# Editing a minibinder against an Ensifer DUF982 protein

The starting design is an 80-residue minibinder that rests two helices against its target, a DUF982 domain-containing protein from Ensifer.

Target: MIYTELIWSTPLHINLPNGKEHTVSSVNEAFALVQDGWPRIDGEQYRQCCLTCRAALNGRAPAAVAREHFIAACLEAGAKLSALSPVPPRVTDGTAFSSQHK

Starting design: QHHLSLGIRPPYQVYGRKEAVRIGLSLLKLFEAPDVSNKKYEEAFDSISDVLDENENASEEEKKELVRKIFKSYGFKEIN

Predicted starting complex, target first:
Amino acid sequence: MIYTELIWSTPLHINLPNGKEHTVSSVNEAFALVQDGWPRIDGEQYRQCCLTCRAALNGRAPAAVAREHFIAACLEAGAKLSALSPVPPRVTDGTAFSSQHK
Amino acid sequence: QHHLSLGIRPPYQVYGRKEAVRIGLSLLKLFEAPDVSNKKYEEAFDSISDVLDENENASEEEKKELVRKIFKSYGFKEIN
């Protein structure tokens, strides 16, 4: 089922140390990258990313937590990252949120 | 404008993202989020990263308080 893919709302664009670029939109895509030729397989963040991606794919962790661990693993491996993001949420003291906040 | 409807942010700042992972995931254990969607989880962590980048000189306690406020604003409920 394609609806088990755990798609992130904000894709990541990464530039690996080998010069390859990827746009990563889901836990499945992130897991595939860390499972095949990842630049730094002896790191703690790599371990956490692999564990958390697997847990998320099995329905045992939120996709967003896997995303945060993947970002950490990328930083550990020396990749450069950016997010393909919508307008950032505004966060200030005393600011009211609408329930229709985008 | 372009043939893709992509909004591209500036590259993630290493500092704010590392702090968001460290502090955010640590404090997340103190919250329940039964009704928070994955989208809101992502927005919360992106907001945490941005705020921590803007507050690099804040104390550990001040950073934790900023993170707690952000989680609450996204519907996370503190267990305490």
């Amino acid at each position: 089922m394609i609806y088990t893919e755990l798609i992130w709302s904000t894709p990541l664009h990464i530039n690996l140390p080998n010069g390859k670029e990827h746009t990563v939109s889901s836990v499945n895509e992130a897991f595939a990258l860390v499972q095949d030729g990842w630049p730094r397989i002896d790191g703690e963040q790599y371990r956490q990313c692999c564990l958390t991606c697997r847990a998320a794919l099995n329905g045992r962790a939120p996709a967003a937590v896997a995303r945060e661990h993947f970002i950490a693993a990328c930083l550990e491996a020396g990749a450069k990252l950016s997010a393909l993001s919508p307008v950032p949420p505004r966060v200030t003291d005393g600011t009211a949120f609408s329930s229709q906040h985008k | 404008q372009h043939h893709l409807s992509l909004g591209i942010r500036p590259p993630y700042q290493v500092y704010g993202r590392k702090e968001a992972v460290r502090i955010g995931l640590s404090l997340l254990k103190l919250f329940e989020a039964p009704d928070v969607s994955n989208k809101k989880y992502e927005e919360a962590f992106d907001s945490i990263s941005d705020v921590l980048d803007e507050n690099e000189n804040a104390s550990e306690e001040e950073k934790k308080e900023l993170v707690r406020k952000i989680f609450k604003s996204y519907g996370f409920k503190e267990i305490n």

The binder's first helix lays R17, V21 and L25 along the target helix spanning E68 to L75. Its second helix contributes Y41, E42 and F45, while its loop residue Y12 hydrogen-bonds to target R67. Every structure and binding outcome here is computed rather than measured.

## R9→M and R17→T

Binder R9 grazes target A83, while R17 salt-bridges to target E68 and lies against I71 and L75. What happens when both arginines go?

The pair is predicted to be harmless but no better, so the start remains the baseline. The binder shifts, losing the salt bridge, while its Y15 reaches target I71. New packing and less repulsion from target R67 may compensate.

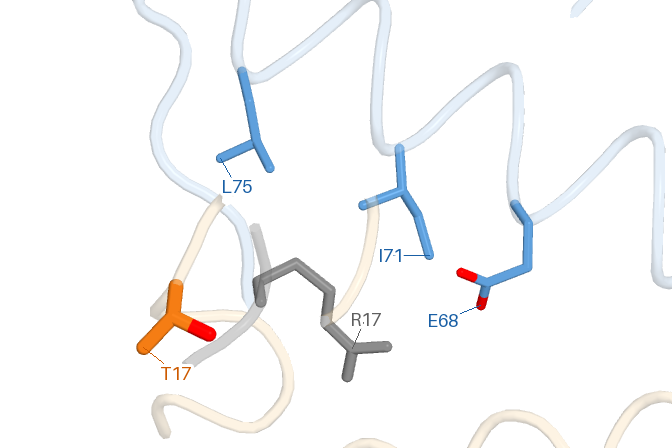
R17→T near target E68, I71 and L75, with the old side chain gray, the new orange and the target's residues blue. In every panel, a dashed line is a polar contact in that particular model; the description keeps to bonds found in a majority of the models.

## E42→V and D46→T

In the second helix, E42 hydrogen-bonds to the backbone of target S9 and T10, and D46 sits near the like-charged target E68. How does removing both acids play out?

It brings a large predicted loss, with no reliable placement. Valine cannot make those hydrogen bonds, a plausible cause, though either edit could contribute.

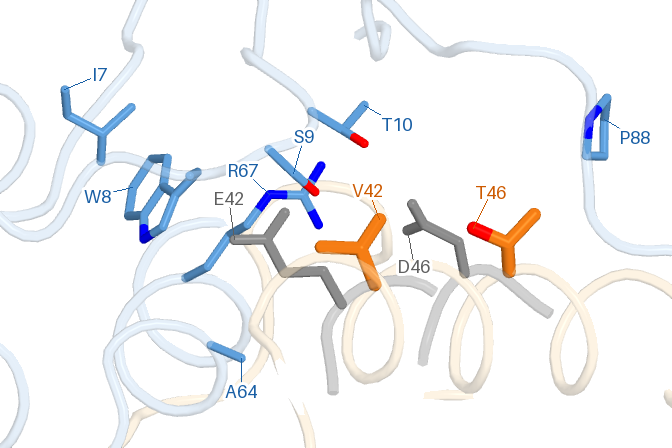
E42→V and D46→T, laid onto the earlier pose, near target S9, T10 and R67.

## Y74→Q

Y74, in the binder's third helix, has no lasting target contact. Does glutamine change anything?

The prediction is essentially unchanged. The pose moves, but glutamine also stays out of the interface.

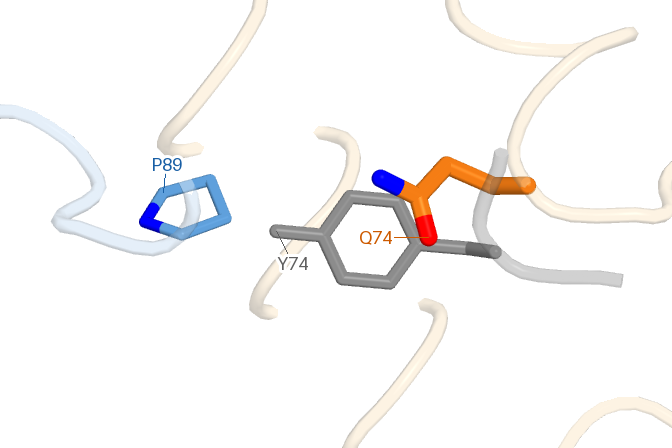
Y74→Q near target P89.

## E42→D

Binder E42 also leans on target W8, S9 and R67. What if it keeps its charge but shortens by one carbon?

This is predicted to be harmful, and the binder's position becomes uncertain. Reaching the target backbone probably matters, beyond charge alone.

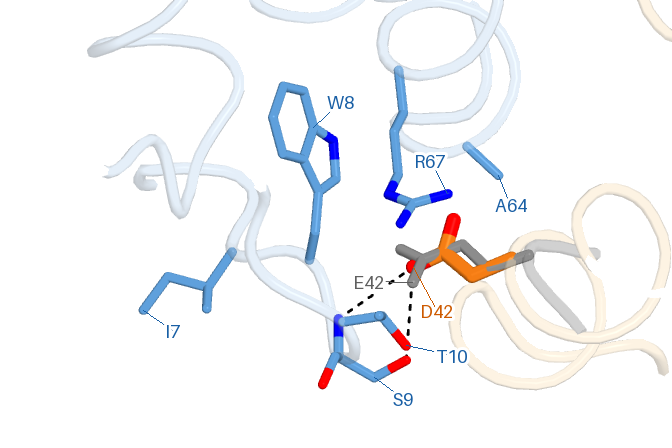
E42→D near target W8, S9, T10 and R67.

## R9→M and F45→D

Binder R9 brushes target A83, and F45, in the second helix, rests on target E68. How do methionine and aspartate fare?

The predicted loss is large, and no dependable pose emerges. Since M9 was tolerated earlier, suspicion falls on trading a ring for an acid beside target E68.

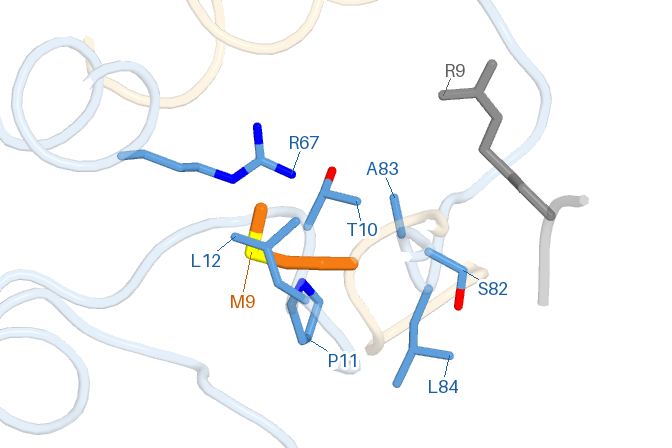
R9→M, laid onto the earlier pose, near target S82, A83 and L84.

## G7→L and N38→W

The binder's strand residue G7 has no stable contact, while second-helix N38 skims target P62, A63 and A64. What does added bulk do?

It is predicted to be very harmful, leaving no convincing pose. Crowding is possible, but the two edits cannot be separated.

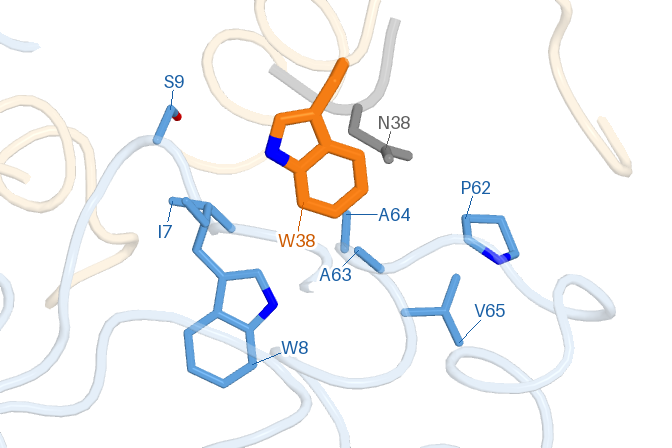
N38→W, laid onto the earlier pose, near target P62, A63 and A64.

## S5→K and V21→A

Binder S5 sits in a loop without steady contact, and V21 presses on target E68 and A72. What follows from lengthening one and trimming the other?

A large predicted gain makes this variant the baseline. A21 only grazes target A72, and K5 brushes target S85 to V87. The binder resettles, its L6 meeting target P86 and its R9 backbone bonding to target S82. A smaller residue 21 may permit this seating.

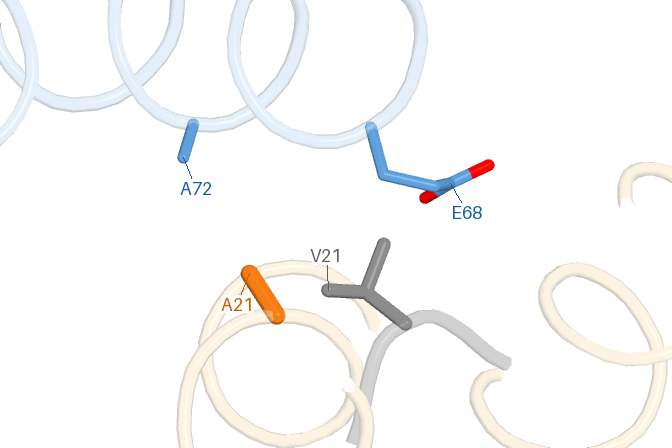
V21→A beside target E68 and A72.

## R17→Y

Binder R17 still pairs with target E68 and covers I71 and L75. How does an aromatic ring compare?

Tyrosine is predicted to be harmful. It meets target A83 in a shifted pose, and binder R9 loses its backbone bonds to target S82 and A83. Since threonine was tolerated earlier, this displacement may matter more than the missing charge.

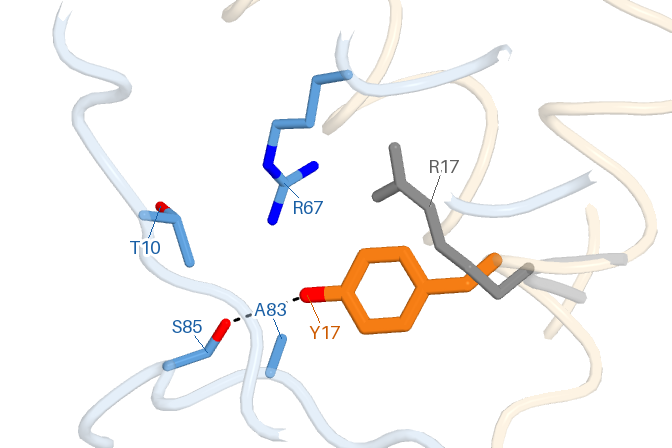
R17→Y near target R67, A83 and S85, with the old binder laid onto the new pose.

## H3→D and P11→R

In the binder's loops, H3 lightly touches target P89, and P11 target L81 and S82. What comes of adding charges here?

The result is a predicted loss. D3 has no steady contact and R11 lies against target S82, but binder R9 loses its backbone bonds. Proline's rigidity may have supported them.

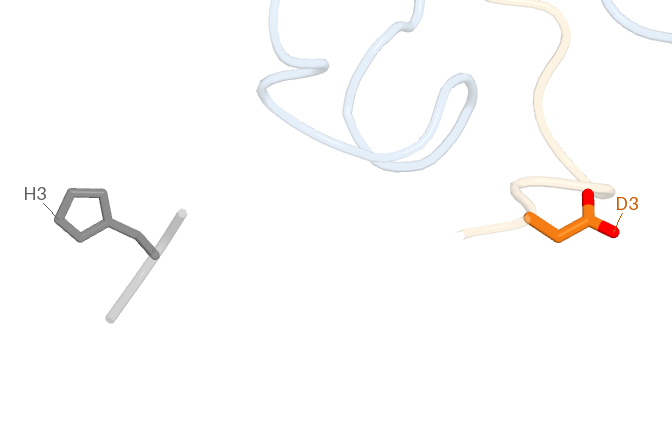
H3→D, with the old binder laid onto the new pose and no target residue close enough to draw.

## R9→H and L28→Y

Binder R9 now bonds to target S82, A83 and S85, while first-helix L28 just reaches target V65. Do two rings make a difference?

They are predicted to be harmless, and neither is kept. Y28 settles against target V65. H9 retains the hydrogen bonds, probably because they rely largely on its backbone.

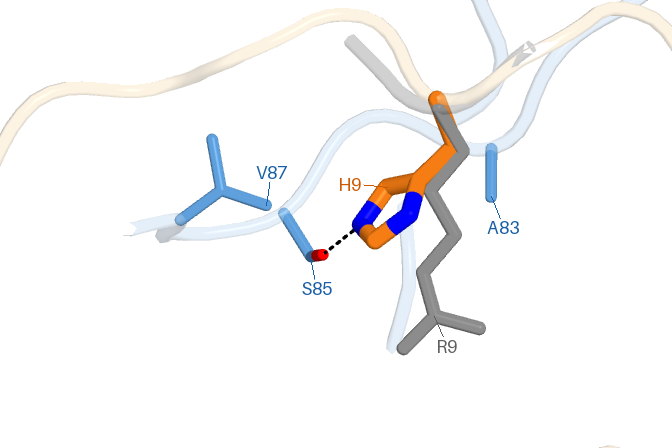
R9→H near target A83, S85 and V87.

## L25→N

Binder L25 nestles against target E68 and H69. What about a polar residue of similar size?

A large predicted loss follows. N25 still meets target H69, but the pose shifts and binder G7 and R9 lose their backbone bonds. Leucine's nonpolar packing seems to position the whole binder.

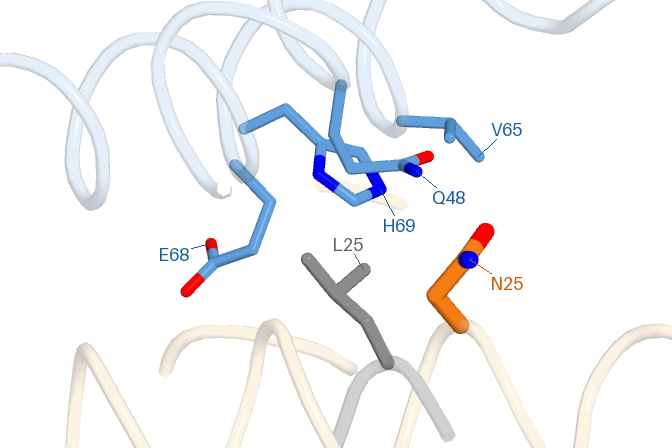
L25→N near target V65, E68 and H69.

## Q13→H and E56→K

Neither Q13 nor E56, both in binder loops, steadily touches the target. Does editing them matter?

Together the edits are predicted to be helpful, and both join the baseline. Binder L6 gains target L84, and binder N38 bonds to the backbone of target A64. Neither new residue makes steady contact, so the cause is unclear.

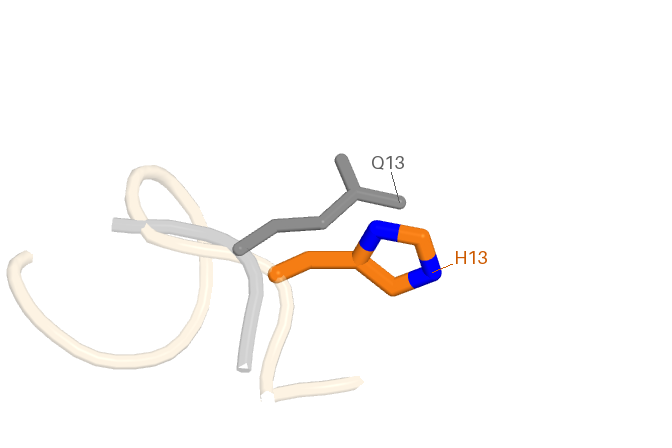
Q13→H, with no target residue close enough to draw.

## L25→S and K39→E

Binder L25 sits on target E68 and H69, and second-helix K39 on target S9. What do a smaller residue and a reversed charge bring?

They bring a predicted loss. E39 makes a backbone hydrogen bond with target S9, but S25 scarcely reaches the target, and binder L4 and L6 leave target P86. Lost leucine packing is again a likely contributor.

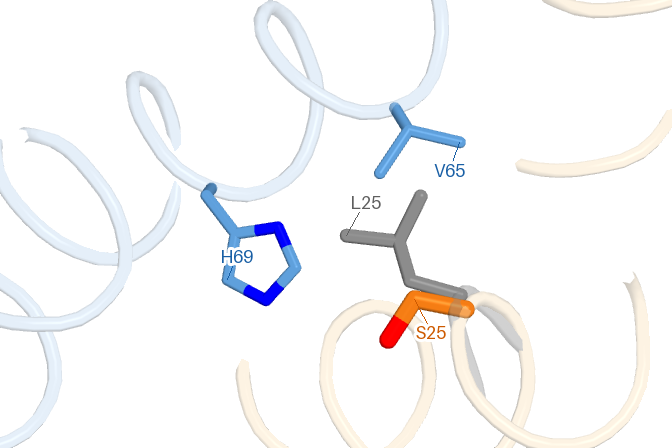
L25→S near target V65 and H69, with the old binder laid onto the new pose.

## K5→S

Binder K5 now pairs backbone to backbone with target V87. What if serine returns?

The reversal is predicted to be harmless, and the baseline keeps K5. Serine makes the same bond, suggesting that V21→A drove the earlier gain.

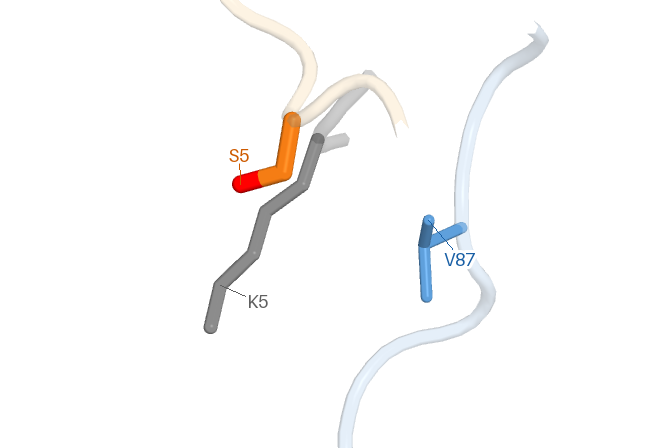
K5→S beside target V87.

## P11→I and Y15→Q

Binder P11 skims target L81 and S82, while first-helix Y15 has no regular partner. How do isoleucine and glutamine compare?

The pair is predicted to be harmful. Neither holds a contact, and binder L4 and L6 lose packing as the pose moves. Proline may again be shaping the loop, though no variant isolates it.

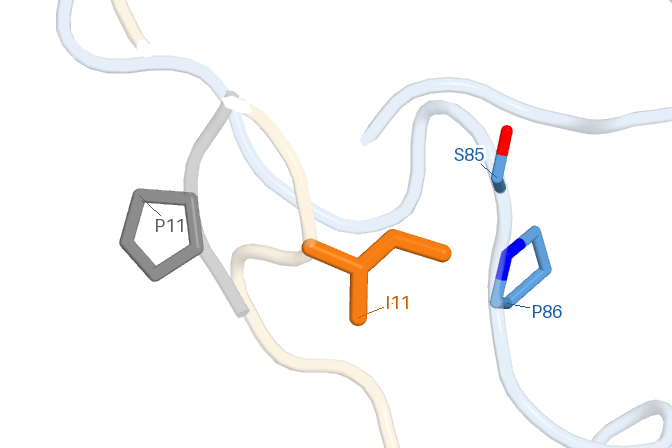
P11→I near target S85 and P86, with the old binder laid onto the new pose.

## Y41→I

In the second helix, Y41 covers target P62, A64 and V65. What does a smaller, branched side chain do?

It yields a predicted gain and enters the baseline. I41 keeps target P62 and A64, binder V14 reaches target L75, and binder N38 bonds to the backbone of target A63. A compact hydrophobe may seat better on this nonpolar patch.

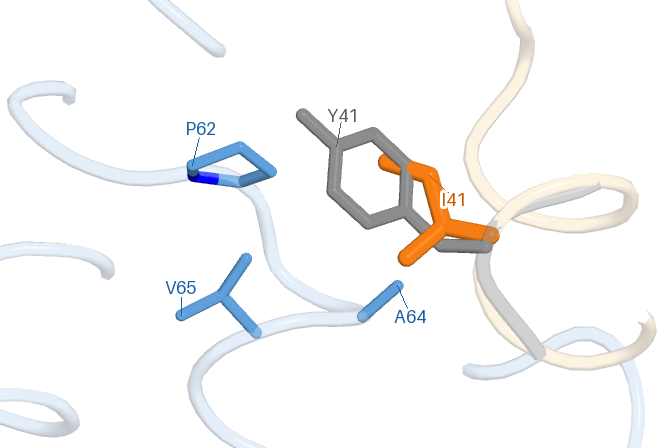
Y41→I near target P62, A64 and V65.

## G7→A

Binder G7 pairs with the backbone of target S85. What is the effect of adding a methyl group?

Alanine is predicted to be harmless but is not carried forward. It keeps the bond and touches target V87, so a small side chain apparently fits.

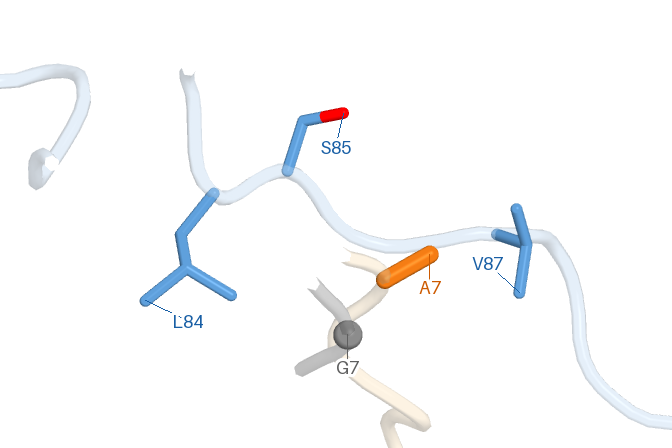
G7→A near target L84, S85 and V87.

## S5→K, Q13→H, V21→A, Y41→I and E56→K together

The best design carries these five edits, with a confidently modelled interface and a large predicted gain over the start.

Final design: QHHLKLGIRPPYHVYGRKEAARIGLSLLKLFEAPDVSNKKIEEAFDSISDVLDENKNASEEEKKELVRKIFKSYGFKEIN

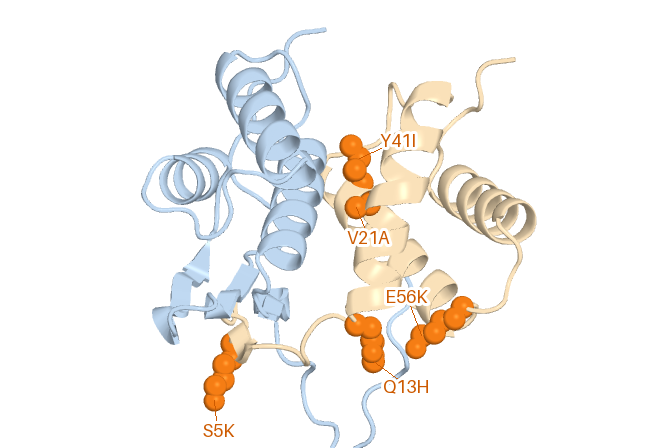
The final complex, with the target pale blue, the binder pale orange and side chains changed from the start as orange spheres.

What does this target want from a binder? The predictions favor backbone pairing from binder positions 5, 7, 9 and 12 to the target stretch from L81 to V87. Side chains can vary somewhat at 5, 7 and 9, while proline appears preferable at 11.

On the binder's first helix, they favor a small residue at 21, nonpolar leucine at 25, and arginine over tyrosine at 17. On the second, they favor a compact hydrophobe at 41 and glutamate's full reach at 42, probably alongside hydrogen-bonding asparagine at 38 and phenylalanine at 45. They disfavor small polar residues at 25, shortening 42, adding bulk at 7 and 38 together, and, less certainly, an acid at 45 facing target E68.